# Fitting a nanobody to an Azorhizobium response regulator

The starting design is a 122-residue nanobody that rests all three of its binding loops, the CDRs, against a two-component response regulator from Azorhizobium.

Target sequence: MTAPLIAFIDDDPAIGEAIANFFAAYDYEAAVFNDAETFLASTAIDRADCIITDVRLGGMSGLDLLDRLRARPACPPVIVITAFPQDAIRNRALSAGATAFFLKPLPMDELLTSVMQALAKGFDGTQ

Starting nanobody: QVQLQESGGGLVQAGGSLRLSCAAAGRTDSVFRYGWFRQAPGKEREFVGTMLASGGGTYYADSVKGRFIISRDNAKNTVYLQMNSLKPEDTAVYYCAAQPRSSRYSPNFDYWGQGTQVTVSS

Predicted complex (target, then binder):
């Protein structure tokens, strides 16, 4: 049985390592990327079962990444995270089809629950 | 290349409980998600709930949330549906279904059992 793959995009490598360790405790695999461009060029774009992206990245923003992913014929659930509590960012993420939105510092138990529900739900017709 | 067989259906009084089993065989390592569905006479098949094959995640229809619990015994390749606080409107043929990783975002499940009858008397 293949563990679900979580792709995590954040330019802070310490956060990436912490996230990978957290999800591994629940038998998820994590693939960590420091920018959207490296993720898009990787095999993870086709393998990921859930994607978590920060809004502010060194290149393309996480919101631009979300738009690109949602334009694809098949898109896993995308969760957007940010340090910036602006309503405009949250509203854009949710309107673009993000499954969930979280402010940093991350509520890790709520994030895990959101990932678990998104993976179990599957197709819901809102994509 | 996944075969599914439901068992455990029967007649039960309203307010009672029943546990259904779904034995999975074949390429079960390819399954991403298991599902339970039901079909009452004269109605369309309806979604009951799903579970990740790897464990951890479940999702339920509103009509059964809080009353039905999906679980799995990984060693036996068996998925369970525990049905509590049963109502006459839960009367239906219950189907187990499996969705492989290759179609994990499809609205359709690829593999289906034959179904098991559950009848809830008032």
């Amino acid at each position: 049985m293949t563990a679900p793959l979580i792709a995590f995009i954040d330019d802070d490598p310490a956060i990436g390592e912490a996230i990978a360790n957290f999800f591994a405790a629940y038998d998820y695999e994590a693939a960590v990327f420091n920018d959207a461009e490296t993720f898009l060029a990787s095999t993870a774009i086709d393998r990921a079962d859930c994607i978590i992206t920060d809004v502010r990245l060194g290149g393309m923003s996480g919101l631009d990444l979300l738009d690109r992913l949602r334009a694809r014929p098949a898109c896993p659930p995308v969760i957007v995270i940010t340090a910036f509590p602006q309503d405009a960012i949250r509203n854009r993420a949710l309107s673009a089809g993000a499954t969930a939105f979280f402010l940093k510092p991350l509520p890790m138990d709520e994030l895990l629950t959101s990932v678990m529900q998104a993976l179990a739900k599957g197709f819901d017709g809102t994509q | 290349q996944v075969q599914l067989q439901e068992s455990g259906g029967g007649l039960v009084q309203a307010g009672g409980s029943l546990r259904l089993s779904c034995a999975a065989a074949g390429r079960t390592d390819s399954v991403f998600r298991y599902g339970w569905f039901r079909q009452a006479p004269g109605k369309e098949r309806e979604f009951v709930g799903t579970m990740l094959a790897s464990g951890g995640g479940t999702y339920y229809a509103d009509s059964v949330k809080g009353r039905f619990i999906i679980s799995r015994d990984n060693a036996k390749n068996t998925v369970y549906l525990q049905m509590n606080s049963l109502k006459p409107e839960d009367t239906a043929v219950y189907y187990c279904a499996a969705q492989p990783r290759s179609s994990r975002y499809s609205p359709n499940f690829d593999y289906w059992g034959q179904g098991t009858q559950v009848t809830v008397s008032s």

Numbering runs sequentially along each chain and follows no antibody scheme. Every structure and effect on binding here comes from computation, not experiment.

The binder's R33 and T50 hydrogen-bond to backbone at the end of a target helix, around L119 and A120, while its L52 and Y59 lie against that helix. Target D49 pairs with the binder's R101 and R104 and touches its F32. Elsewhere, binder A53 meets target M1, binder Y105 covers target A74 and P76, and binder P107 leans on target F123.

Each trial mutates the best design so far, the incumbent, and is compared with it.

## CDR2 and the helix end

Problem: Would L52M/P107R be a step backward for this binder?

Solution: No, it is a large predicted step forward and becomes the incumbent. M52 still rests on target L119 and A120, and R107 on target F123. Longer, more flexible side chains may fit better, but the partners are unchanged and neither mutation can claim the credit alone.

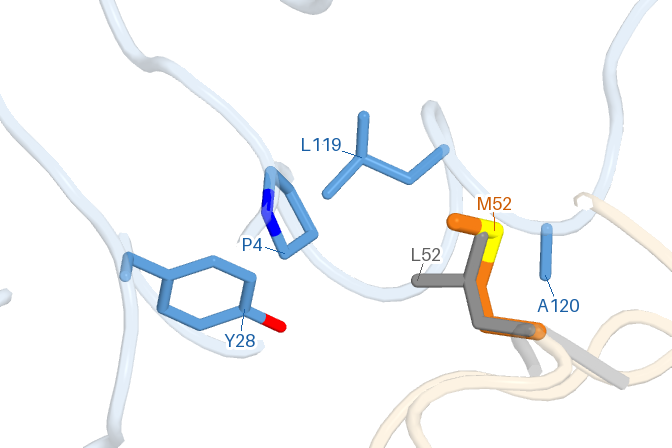
L52M beside target P4, Y28, L119 and A120, with the old side chain gray, the new one orange and the target blue. The close-ups each come from a single predicted structure, whose polar contacts are dashed; the text follows the consensus of the predictions, so the two can differ.

Problem: Tighter or looser binding after G57Y?

Solution: Far looser, by prediction. G57 only grazes target M116 and A120, and with tyrosine there the complex cannot be modelled reliably. A ring may not fit so near the helix.

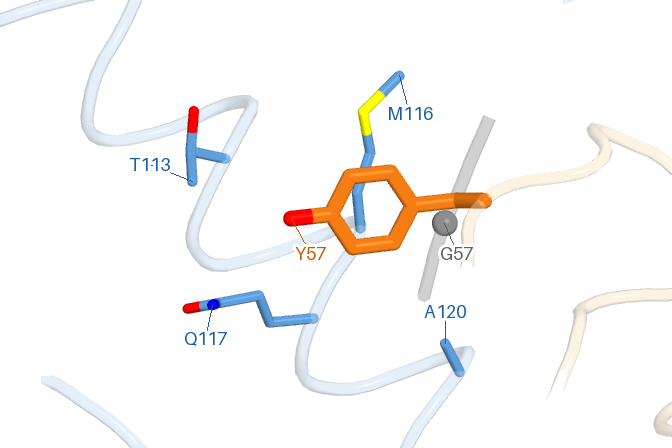
G57Y with target T113, M116, Q117 and A120.

Problem: True or false: with T50W, the binder no longer binds as well as the incumbent.

Solution: True; predicted binding is much worse. T50 hydrogen-bonds to the backbone of target A120, whereas the mutant has no dependable placement. Tryptophan removes the hydroxyl and probably crowds the site.

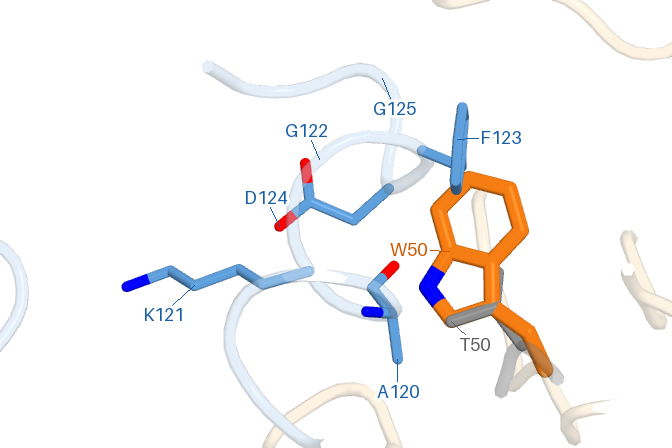
T50W with the target stretch from A120 to G125.

Problem: Would S54D set the binder back?

Solution: Yes, computed binding worsens. Like serine, aspartate only brushes target M1 and P4, and new CDR3 contacts with target D46 and D49 do not compensate. A negative charge may be unwelcome near target D27.

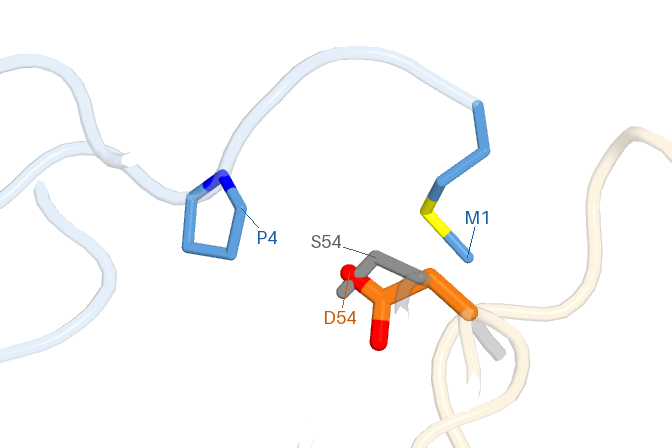
S54D beside target M1 and P4.

Problem: Does F32Y/G57V tighten or loosen binding?

Solution: It loosens it in the model. In CDR1, Y32 hydrogen-bonds to target D49, which phenylalanine simply lay against. V57 settles onto target M116 and A120, and binder Y105 reaches target P77. These added contacts explain neither the decline nor which mutation causes it.

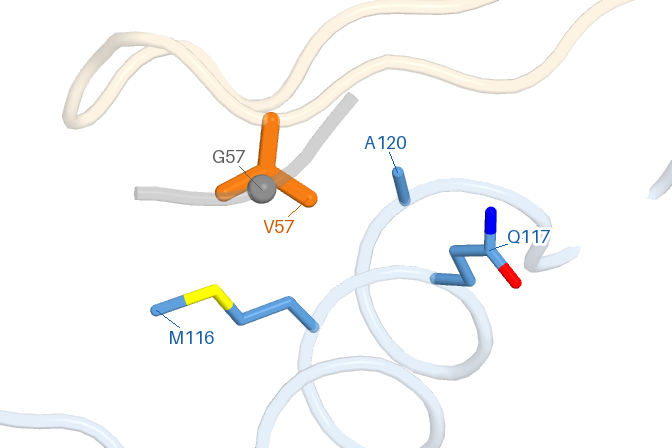
G57V with target M116, Q117 and A120.

Problem: True or false: G57F leaves the binder weaker than the incumbent.

Solution: True, and by a wide predicted margin. Glycine's light touch on target M116 and A120 gives way to an uncertain binding mode. This echoes tyrosine, suggesting that the trouble is bulk or lost backbone freedom.

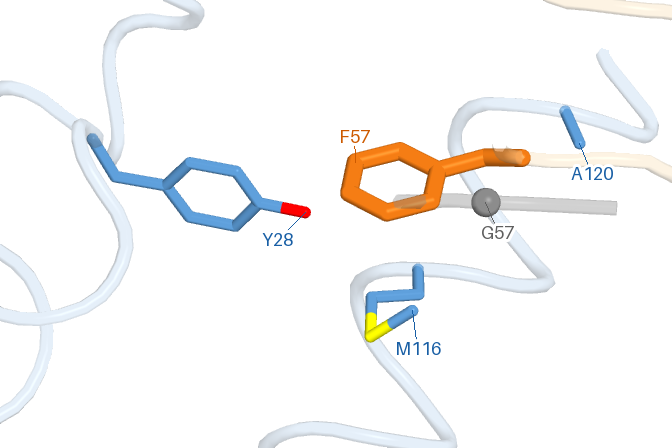
G57F with target Y28, M116 and A120.

## The target's tail and the backbone leading into it

Problem: Would S106N/R107T be a step backward?

Solution: Yes, predicted binding falls sharply. S106 skims target F123 and R107 lies against it; afterward, N106 has no lasting partner and T107 only grazes target G125. Losing F123 plausibly outweighs a new hydrogen bond from binder R104 to target D46's backbone.

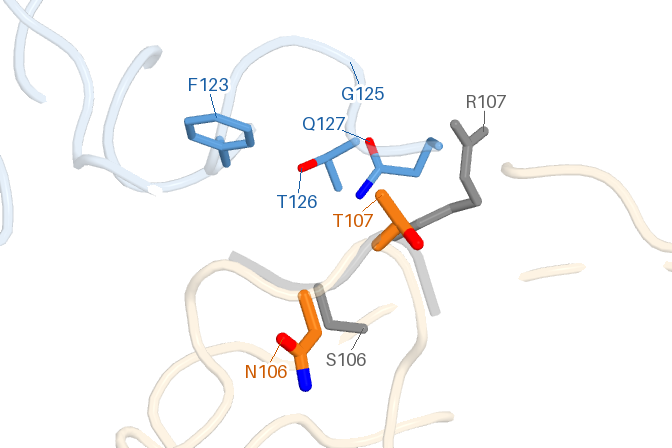
S106N/R107T with target F123, G125, T126 and Q127.

Problem: Tighter or looser after R33I/G57A?

Solution: Much looser, as computed, with no trustworthy pose. Isoleucine's side chain cannot replace R33's hydrogen bonds to the backbone of target L119 and A120, and alanine adds a methyl beside the helix. Either could contribute.

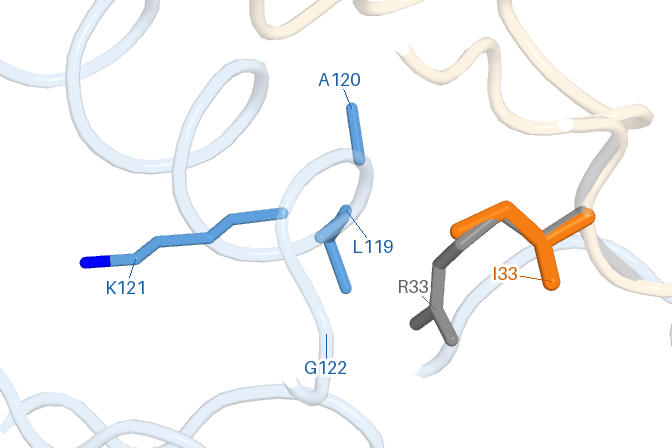
R33I, laid onto the earlier design's pose, with target L119, A120, K121 and G122.

## The N-terminal patch and the neighboring helix

Problem: True or false: with S54F, binding falls short of the incumbent's.

Solution: False; it is predicted to bind better and becomes the incumbent. Where serine hardly reached target M1 and P4, phenylalanine lies against both, plus A3 and D27. The backbone of binder G55 also gains a hydrogen bond to target Y28. The ring seems to cover surface that serine left unused.

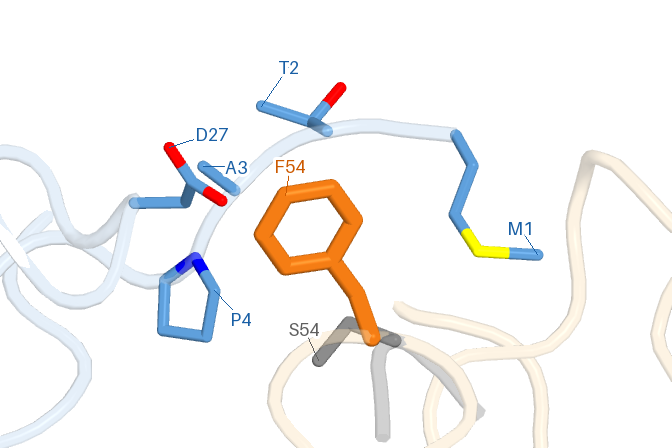
S54F with target M1, T2, A3, P4 and D27.

Problem: Would R33I/M52L cost the binder ground?

Solution: Yes, a great deal in the prediction. I33 keeps only faint contact with the helix end, losing the hydrogen bonds to target L119 and A120, and binder G55 loses its bond to target Y28. L52 keeps methionine's partners, so suspicion falls on R33I, though this pair cannot isolate it.

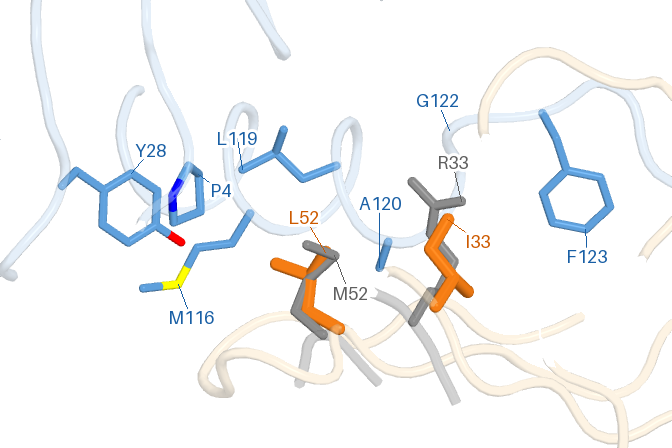
R33I/M52L amid target residues including Y28, L119, A120 and F123.

Problem: A tighter or looser hold with F54L/R107H?

Solution: Looser, the model says. L54 keeps target M1, A3 and P4 but misses D27, while H107 leaves target F123 for D124. Either shorter reach could matter, even though binder Y105 picks up target F123.

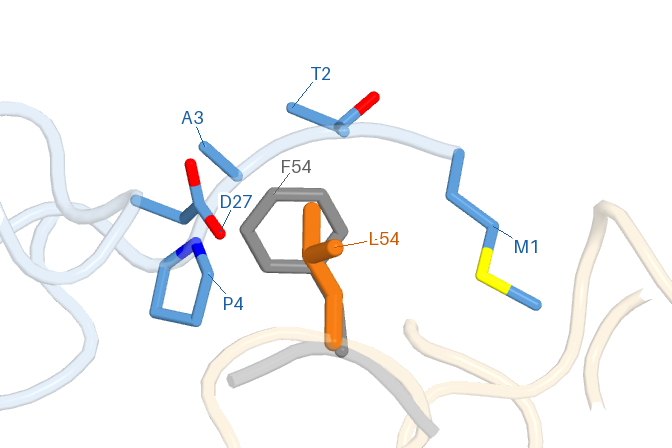
F54L with target M1, T2, A3, P4 and D27.

Problem: True or false: Y59G binds less well than the incumbent.

Solution: True; expected binding is far weaker. Y59 lies across target A120 and K121. Glycine removes that side chain entirely and no reliable pose emerges, suggesting that the ring helps seat the binder.

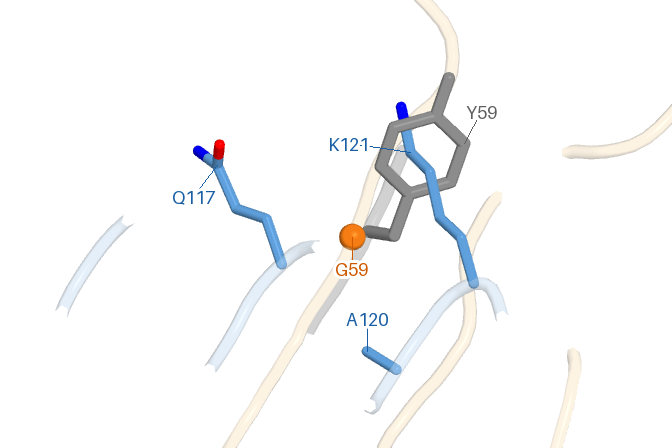
Y59G with target Q117, A120 and K121.

Problem: Would R33V/R107W be a backward step?

Solution: Yes, a large one by prediction. V33 scarcely reaches target L119 and A120, where arginine made hydrogen bonds, and W107 trades target F123 for K121. Every replacement of R33 so far fares badly, though always alongside another mutation.

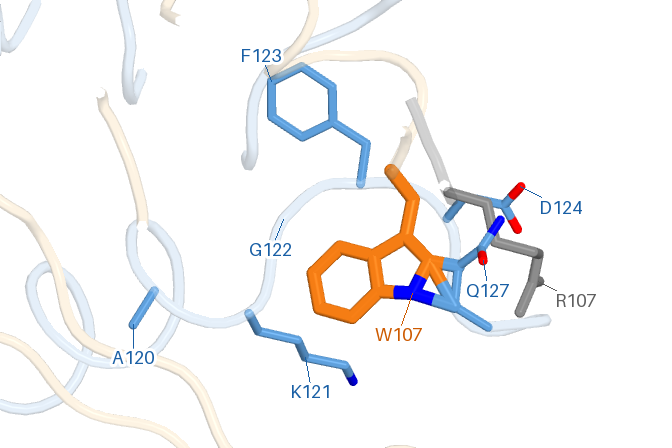
R107W with target residues including K121, F123 and D124.

Problem: Tighter or looser binding after F54R?

Solution: Neither, really, in the model, so the incumbent keeps F54. Arginine runs along target M1, T2 and A3, hydrogen-bonds to M1's backbone and forms a salt bridge with target D27. These polar contacts apparently make up for losing the ring and its contact with target P4.

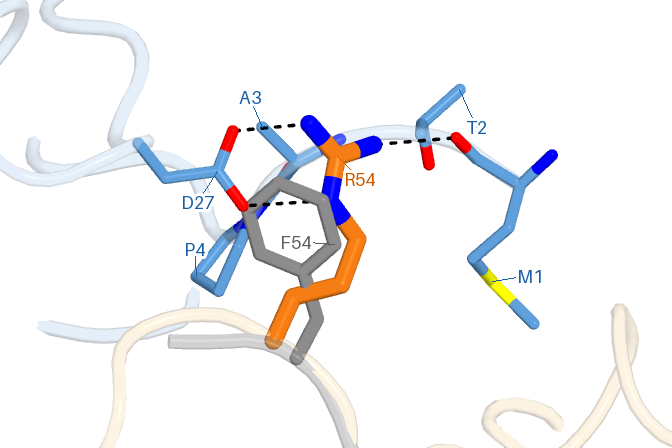
F54R with target M1, T2, A3, P4 and D27.

## Around target D49 and along the helix face

Problem: True or false: Y59A/R101Y no longer matches the incumbent's binding.

Solution: True; computed binding drops steeply. A59 still touches target A120 and K121, but offers much less surface. Y101 rests on target T2 in place of arginine's salt bridge to D49, and binder R107 slips off target F123. The blame cannot be divided.

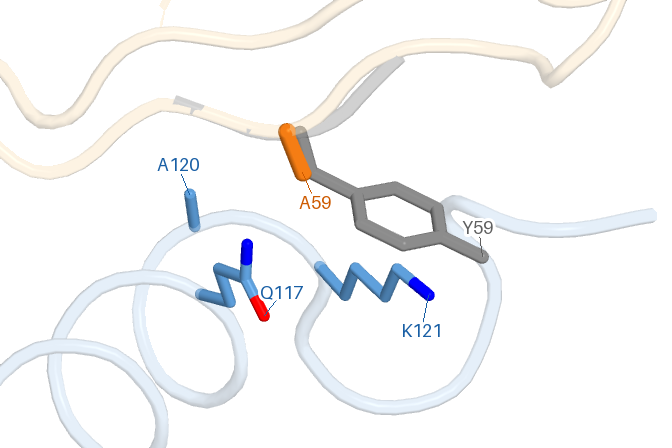
Y59A with target Q117, A120 and K121.

Problem: Would R104Y move the design backward?

Solution: Yes, predicted binding worsens. Tyrosine contacts target D49, G122 and F123 and hydrogen-bonds to L119's backbone, but the salt bridge to D49 is gone. Binder R33 shifts a bond from target L119 to K121, and binder Y105 leaves target A74 and P76. Both the lost charge and this rearrangement may count.

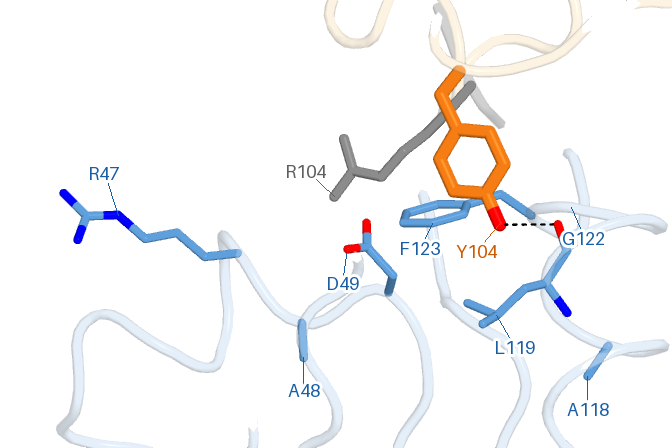
R104Y with target residues including D49, L119, G122 and F123.

Problem: Tighter or looser with Y105F?

Solution: Tighter, as modelled, making this the incumbent. Dropping the hydroxyl gives up a hydrogen bond to target A48's backbone and contact with target T126. The ring stays on target A74 and P76, and both it and binder R104 now press against target D49. Closer packing may be worth more here than the bond.

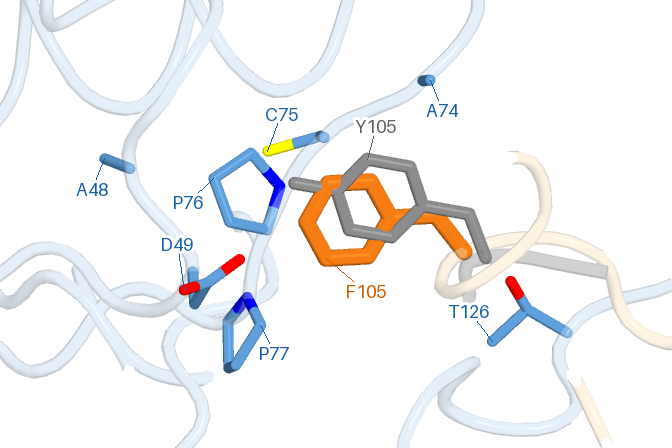
Y105F with target residues including A48, D49, A74 and P76.

Problem: True or false: with Y59E, the binder holds less well than the incumbent.

Solution: True, far less well by prediction. Glutamate still touches target A120 and K121, and binder R33 and F105 even gain contacts, so the partners alone do not explain it. No salt bridge to target K121 appears, and a charged group is probably a poor substitute for the broad ring.

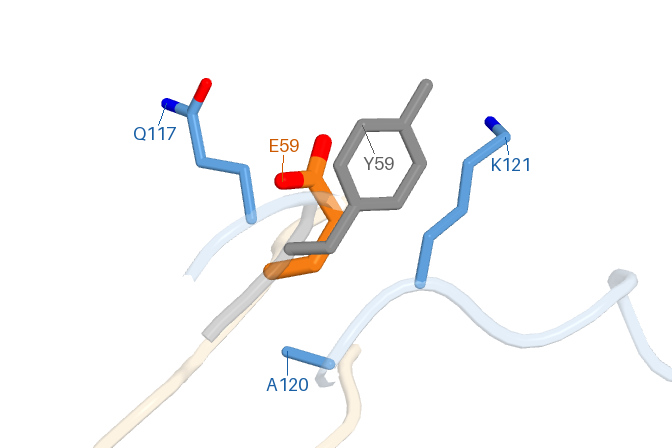
Y59E with target Q117, A120 and K121.

## What this target wants from a binder

The best design carries L52M/S54F/Y105F/P107R. It is predicted to bind far better than the start, and its interface is modelled with confidence.

Final nanobody: QVQLQESGGGLVQAGGSLRLSCAAAGRTDSVFRYGWFRQAPGKEREFVGTMMAFGGGTYYADSVKGRFIISRDNAKNTVYLQMNSLKPEDTAVYYCAAQPRSSRFSRNFDYWGQGTQVTVSS

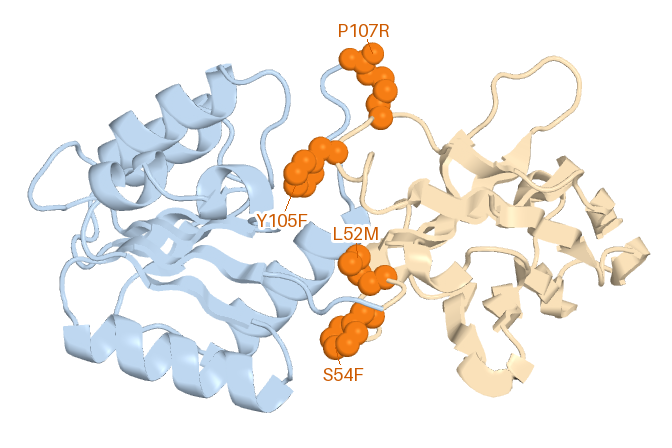
The whole final complex, with the target pale blue, the binder pale orange and side chains that differ from the start as orange spheres.

At the target's helix end, the predictions favor hydrogen-bond donors for the backbone, the binder's R33 and T50, flanked by an aromatic Y59 and a glycine at 57. Around target D49, they favor the binder's positive R101 and R104, with phenylalanine preferred to tyrosine at 105. Binder M52 and R107, against the helix and target F123 respectively, are supported as a pair; the evidence for R33 and R101 also comes only from paired mutations.

The target's N-terminal patch appears to want a large side chain at binder position 54, where phenylalanine and arginine do about equally well.

On the binder, the predictions argue against bulky rings at 50 or 57, acidic residues at 54 or 59, shrinking Y59, and trading away the interface arginines. Added contacts alone are a poor guide, since several variants gain them and are still predicted to bind less well.